Client: Which surface of the target does this minibinder cover?

Consultant: It covers a mostly helical face, with a hydrophobic patch bordered by arginines on one side and acidic residues on the other. The target is a Mg chelatase-related protein C-terminal domain-containing protein from the Microgenomates group. All structures and binding effects here are computed, not measured.

Client: These are the sequences.

Target: MTIDELLPRVEYSALLCLNRASEQFAFSYRRYESMLRISYTIASLDQSDIVTKHQLLEALQYREQRI

Starting binder: DDDDDDDDDEEEEVEILIKILARRLGKLVSKKGNKKGEKALEELIAMVEEKAARLKRRVTDPEFRKTLRKAQEMFLKIIAQ

The two are predicted to dock like this:
């Protein structure tokens, strides 16, 4: 799915969290799109049609586990 | 010029998806009759396979293939229950 297909499925509070992380860590376009896809995958496993803040935070946790 | 960065981001995405798969398999195994979770897991495995095929420079990575095979085997155990 492209970013245009993913954004309508993302809860606003989740989008705010992603945008803050993107600014803080200087995400490229591809990384931003990847985070959306990962979050949607997690939401799908939770049987949710909407990516909530919870799913997005989990997705961010996986990228931040390098320590 | 910096096209290599695109491959690195996609490879990192595949690695994260495999971690999600491994983590979520344990939860799905503990739930009886979770057909929606089984469908979502099947879709995740298919997505990982599709993305790995697009990363043909790294499709022969034995560690990646081992991890994917393990996830497929665990999925088969889940649907056998």
């Amino acid at each position: 799915m492209t970013i245009d297909e993913l954004l309508p499925r993302v809860e606003y509070s989740a989008l705010l969290c992603l945008n803050r992380a993107s600014e803080q860590f200087a995400f490229s376009y591809r990384r931003y799109e990847s985070m959306l896809r990962i979050s949607y995958t997690i939401a799908s496993l939770d049987q949710s049609d909407i990516v909530t803040k919870h799913q997005l935070l989990e997705a961010l946790q996986y990228r931040e586990q390098r320590i | 010029d910096d096209d290599d960065d695109d491959d690195d981001d996609e490879e990192e995405e595949v690695e994260i998806l495999i971690k999600i798969l491994a983590r979520r398999l344990g939860k799905l195994v503990s739930k009886k009759g979770n057909k929606k979770g089984e469908k979502a897991l099947e879709e995740l495995i298919a997505m990982v396979e599709e993305k790995a095929a697009r990363l043909k420079r790294r499709v022969t990575d034995p560690e990646f293939r081992k991890t994917l095979r393990k996830a497929q085997e665990m999925f088969l155990k889940i649907i056998a229950q």

What does D9E/E12W/E15Q do in the binder's first helix?

Consultant: Predicted affinity increases. E12 formed salt bridges with target R31 and R63, whereas W12 lies against both and also reaches M35 and I38, plausibly burying more hydrophobic surface. E9 keeps the salt bridge to target R31 and moves its hydrogen bond from S28 to S34. Position 15 makes no lasting contact. The pose shifts, and credit cannot be divided, but this becomes the best design so far.

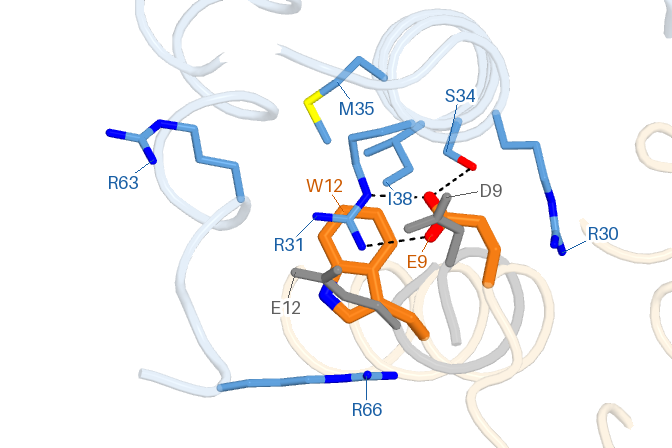
E12W and D9E near target R31, M35, I38 and R63, with old side chains gray, new ones orange and target residues blue. Each close-up shows one of several predicted models, with close polar atoms joined by dashes; the text goes by what most predictions agree on, which may be fewer bonds.

Client: What about R65W/R69A in the third helix?

Consultant: Predicted binding is about the same. Binder position 65 trades target Y40 and T41 for R37, and A69 gives up target S44. These contacts seem dispensable or compensated, and neither mutation is kept.

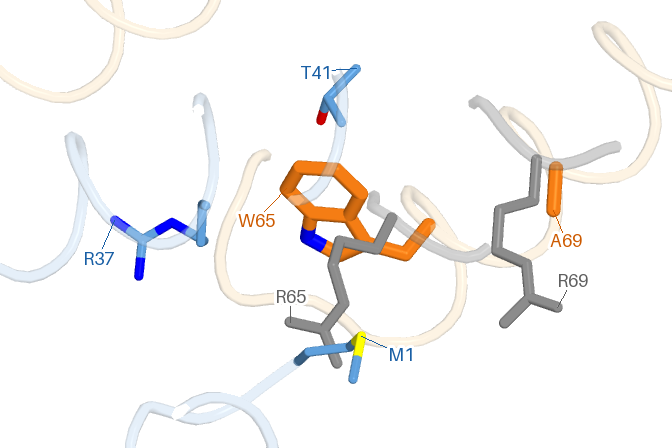
R65W/R69A near target R37 and T41, with the old binder overlaid on the new pose.

Client: And D1S?

Consultant: Predicted affinity is essentially unchanged. Neither side chain engages the target from the binder's tip, so D1 stays.

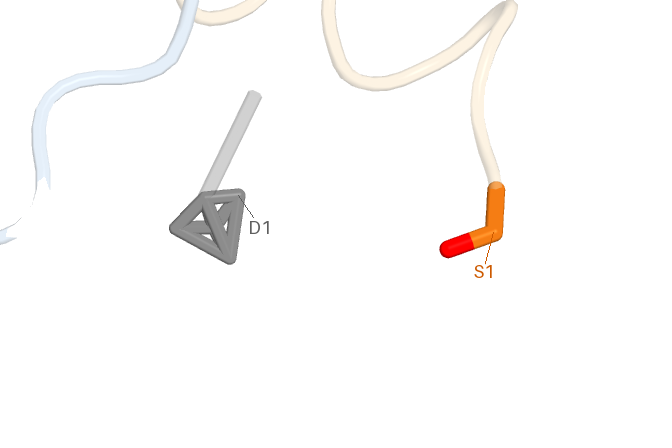
D1S, with the old binder overlaid on the new pose and no target residue nearby.

Client: How does L17F fare?

Consultant: It is a poorer predicted binder. Like leucine, the ring touches target I38 and T41, but the pose moves and binder R65 leaves target Y40 and T41. The extra bulk probably fits badly.

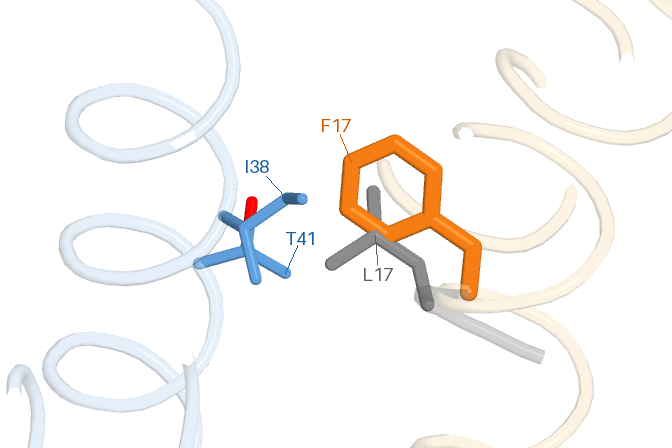
L17F beside target I38 and T41.

Client: What happens with E9Y/R24S/L68K?

Consultant: Predicted binding is much weaker, with no reliable pose. The variant removes salt bridges from binder E9 to target R31 and from binder R24 to target D46 and E58. It also puts a charge in the third helix where leucine grazed target T41 and L45. Any of these could contribute.

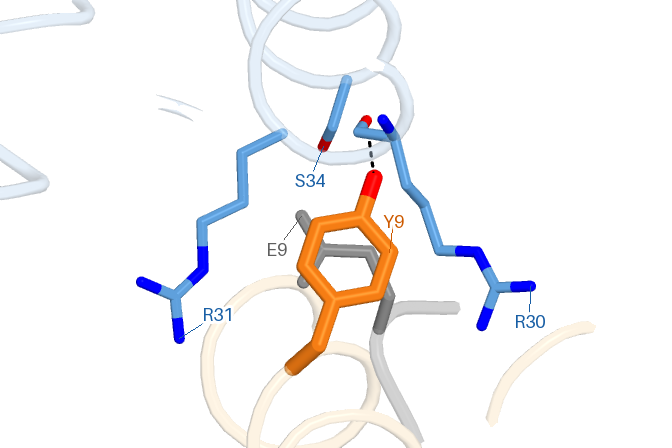
E9Y near target R30, R31 and S34.

Client: And I16F/L17F/R24E?

Consultant: Predicted affinity decreases sharply, and the binder's placement is again uncertain. Two rings may crowd the patch around target I38, while binder E24 could repel target D46 and E58, the arginine's former partners. Without a dependable structure, both ideas are tentative.

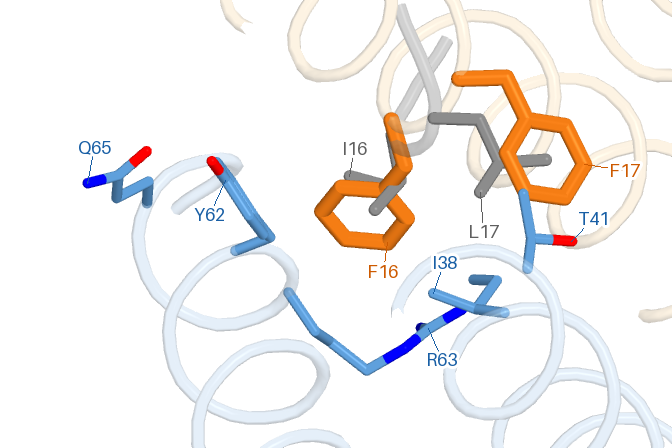
I16F and L17F near target I38, T41 and Y62.

Client: What does W12F/E13K give?

Consultant: It gives weaker predicted binding. The smaller ring retains target R63 but loses R31, M35 and I38. Binder E13 had a hydrogen bond to target S34 and a salt bridge to R37; lysine loses both and brings like charges together. Either mutation could be responsible.

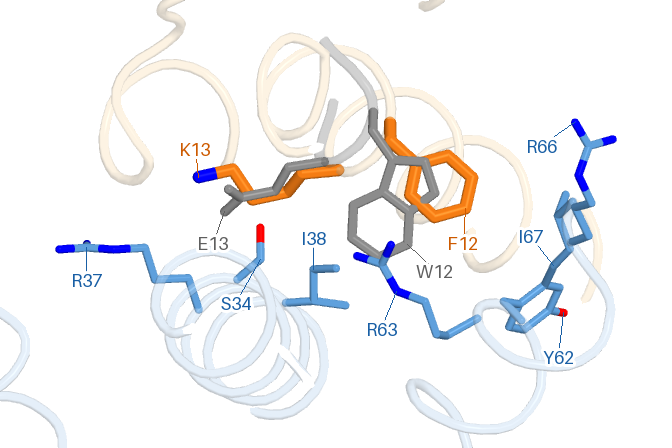
W12F/E13K near target S34, R37, I38 and R63.

Client: How about K19R/E50R?

Consultant: Predicted affinity increases greatly, making this the best design so far. K19 only brushed target Y62 and Q65, while R19 rests on Q65 and hydrogen-bonds to the R66 backbone. Binder W12 and Q15 also gain contact with target I67. Arginine's broad, hydrogen-donating tip may secure the target's tail, although E50R, in the second helix and out of contact, is not tested separately.

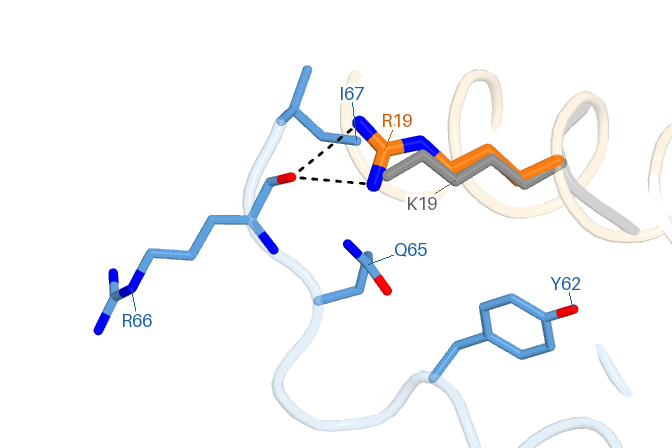
K19R beside target Y62, Q65, R66 and I67.

Client: What does I16M do?

Consultant: The result is a far poorer predicted binder. Methionine keeps target I38 and Y62 but swaps Q65 for R63, and binder W12 and Q15 lose target I67. Compact, branched isoleucine may support the packing against the tail better than a long, flexible chain.

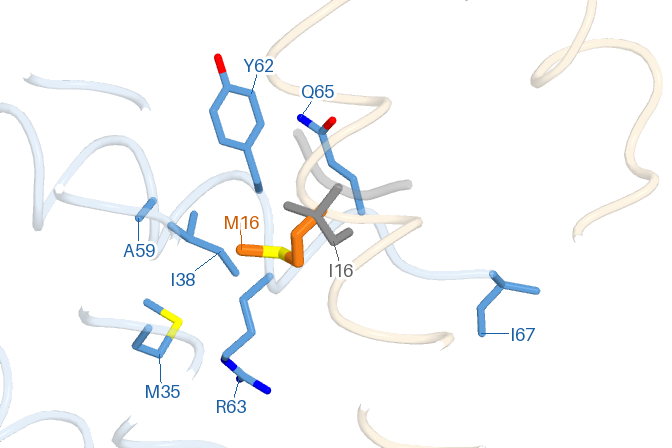
I16M among target I38, Y62, R63 and Q65.

Client: And E11K/I16M together?

Consultant: Predicted binding is again much weaker. Binder position 11 makes no lasting contact with either charge, while M16 makes the same swap and W12 again loses the target's tail as the pose shifts. I16M alone seems enough to explain it.

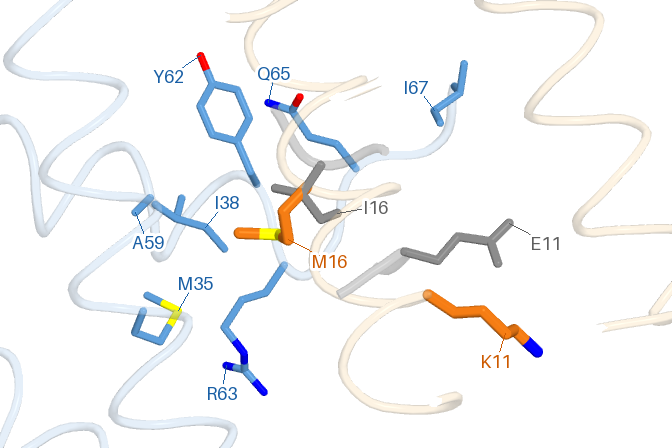
E11K/I16M, with target I38, Y62, R63 and Q65 shown.

Client: What about D6S, early in the first helix?

Consultant: Predicted affinity decreases. Serine stays against target R30, with a backbone hydrogen bond replacing the salt bridge, and binder W12 loses target I67. The negative charge probably helps anchor this end of the helix.

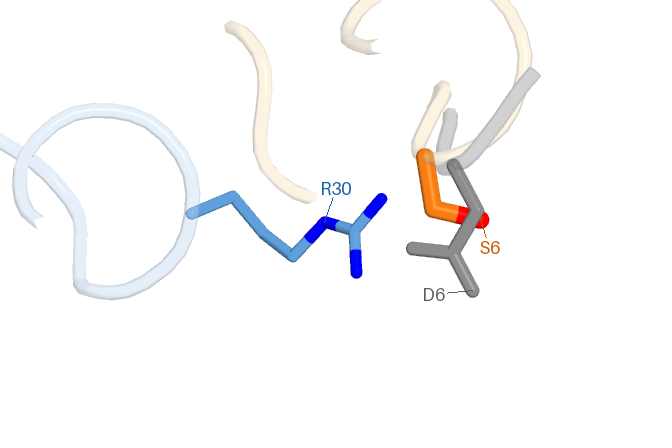
D6S beside target R30.

Client: And D6A/R58K?

Consultant: Predicted binding becomes far weaker. Alanine scarcely reaches target R30, the pose shifts, and binder L17 loses target I38. This fits a need for the salt bridge, though R58K, in a binder loop without steady target contact, may contribute.

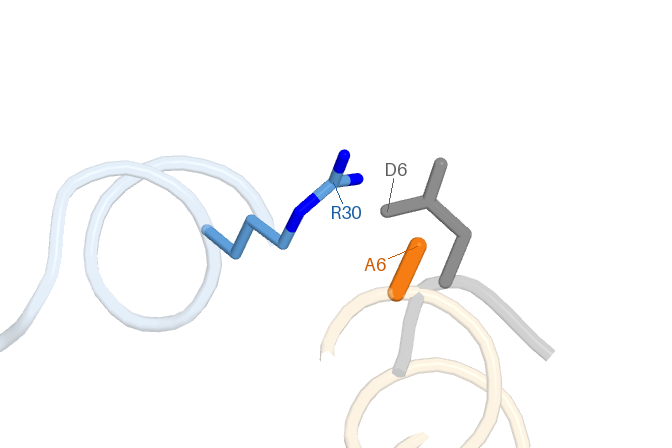
D6A beside target R30.

Client: How does W12E/Q15R/R19K turn out?

Consultant: Predicted affinity decreases steeply. Binder E12 finds a salt bridge to target R66 but gives up tryptophan's broad packing. R15 loses target I67, and K19 lies on target Y62 without the hydrogen bond to the R66 backbone. The pose moves, and the new charge pair apparently cannot offset these combined losses.

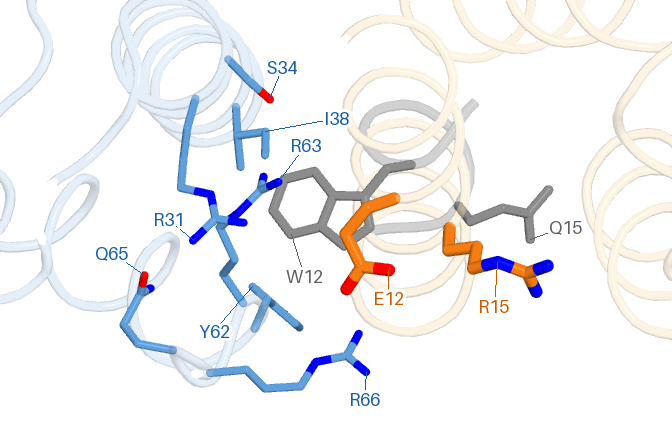
W12E and Q15R near target R31, I38, R63 and R66.

Client: What about M47L in the second helix?

Consultant: It is a much poorer predicted binder. Neither side chain has steady target contact, so direct contacts do not explain it. Binder L17 loses target I38 and binder R23 loses its hydrogen bond to target Y62, perhaps through altered packing within the binder.

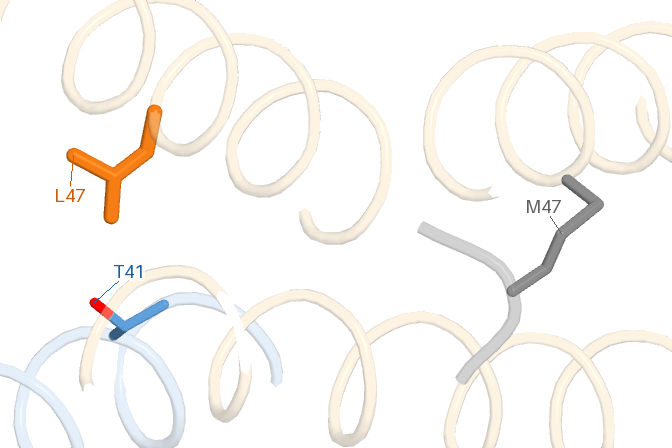
M47L near target T41, with the old binder overlaid on the new pose.

Client: And R19H/D61L?

Consultant: Predicted binding is weaker. The shorter histidine touches target Y62 and I67 but lacks arginine's hydrogen bond to the R66 backbone. L61, in a binder loop, gains contact with target R37. The lost bond is a plausible cause, but it is not isolated.

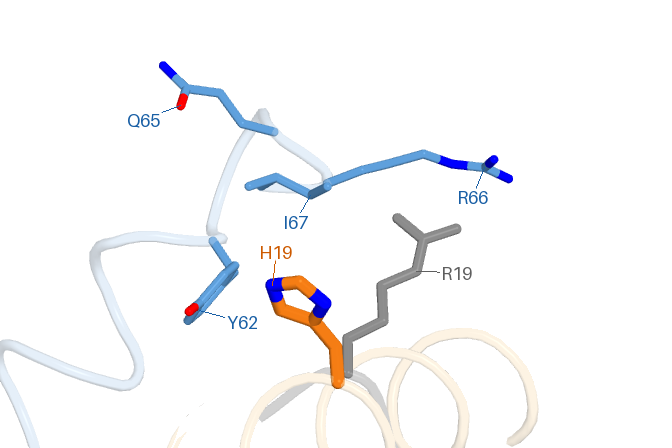
R19H near target Y62, Q65, R66 and I67.

Client: What comes of I20F/R24N?

Consultant: There is a large decrease in predicted affinity. F20 adds target I38 and T41 to isoleucine's I42 and Y62, while N24 exchanges the salt bridges with target D46 and E58 for a hydrogen bond to Y62. The pose shifts and binder W12 loses target I38. Crowding, lost charge pairing or both could explain it.

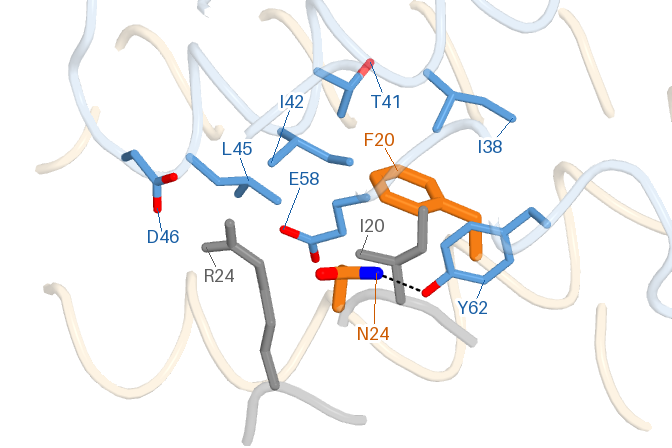
I20F/R24N near target I42, D46, E58 and Y62.

Client: And L44V in the second helix?

Consultant: Predicted binding is stronger, and the mutation is kept. Binder L44 touched target T41 and L45 in the starting design, but has no lasting contact in the best design so far, and neither does valine. The contacts leave this gain unexplained.

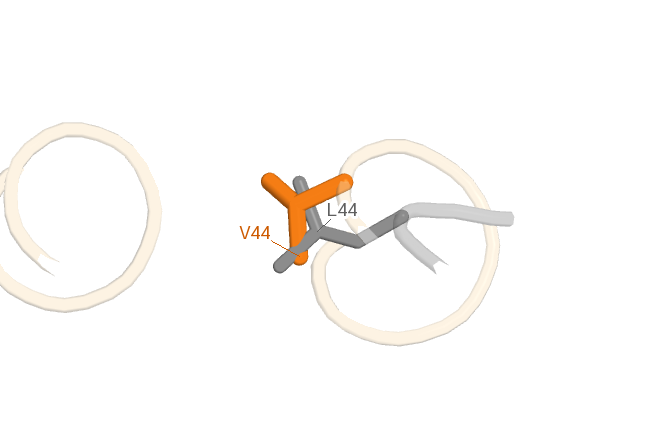
L44V, with no target residue close enough to draw.

Client: Which design is best overall?

Consultant: The one carrying D9E/E12W/E15Q/K19R/L44V/E50R. It is a far better predicted binder than the start, with a confidently modelled interface.

Its sequence is: DDDDDDDDEEEWEVQILIRILARRLGKLVSKKGNKKGEKALEEVIAMVERKAARLKRRVTDPEFRKTLRKAQEMFLKIIAQ

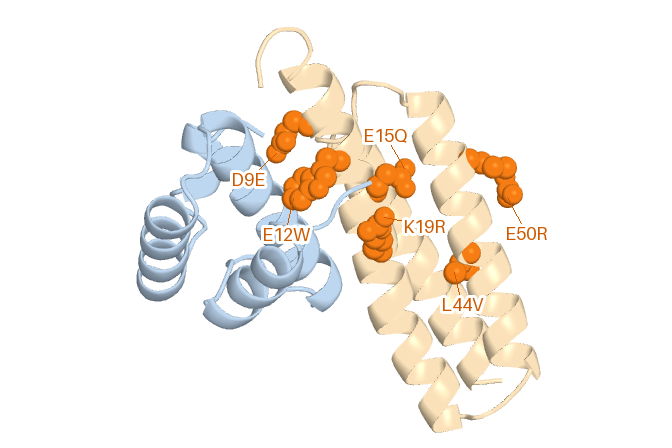
The final complex, with the target pale blue, the binder pale orange and side chains that differ from the start as orange spheres.

Client: What does this target want from a binder?

Consultant: The predictions favor an interface carried by the first helix. Acidic side chains at binder positions 6, 9 and 13 meet target R30, R31 and R37, and R24 meets target D46 and E58. Between them, the binder's W12 covers target M35, I38 and I67, while aliphatic I16, L17 and I20 fit the patch of target I38, T41, I42 and Y62. Arginine at binder position 19 reaches the backbone of the target's tail.

The clearest things to avoid, from single mutations, are methionine at binder position 16, phenylalanine at 17, loss of the acid at 6 and leucine at 47. Combined mutations also argue against shrinking W12, replacing R19 or R24, or putting a positive charge opposite target R37. Positions without target contact still deserve care, since the predictions favor valine at binder position 44 and methionine at 47.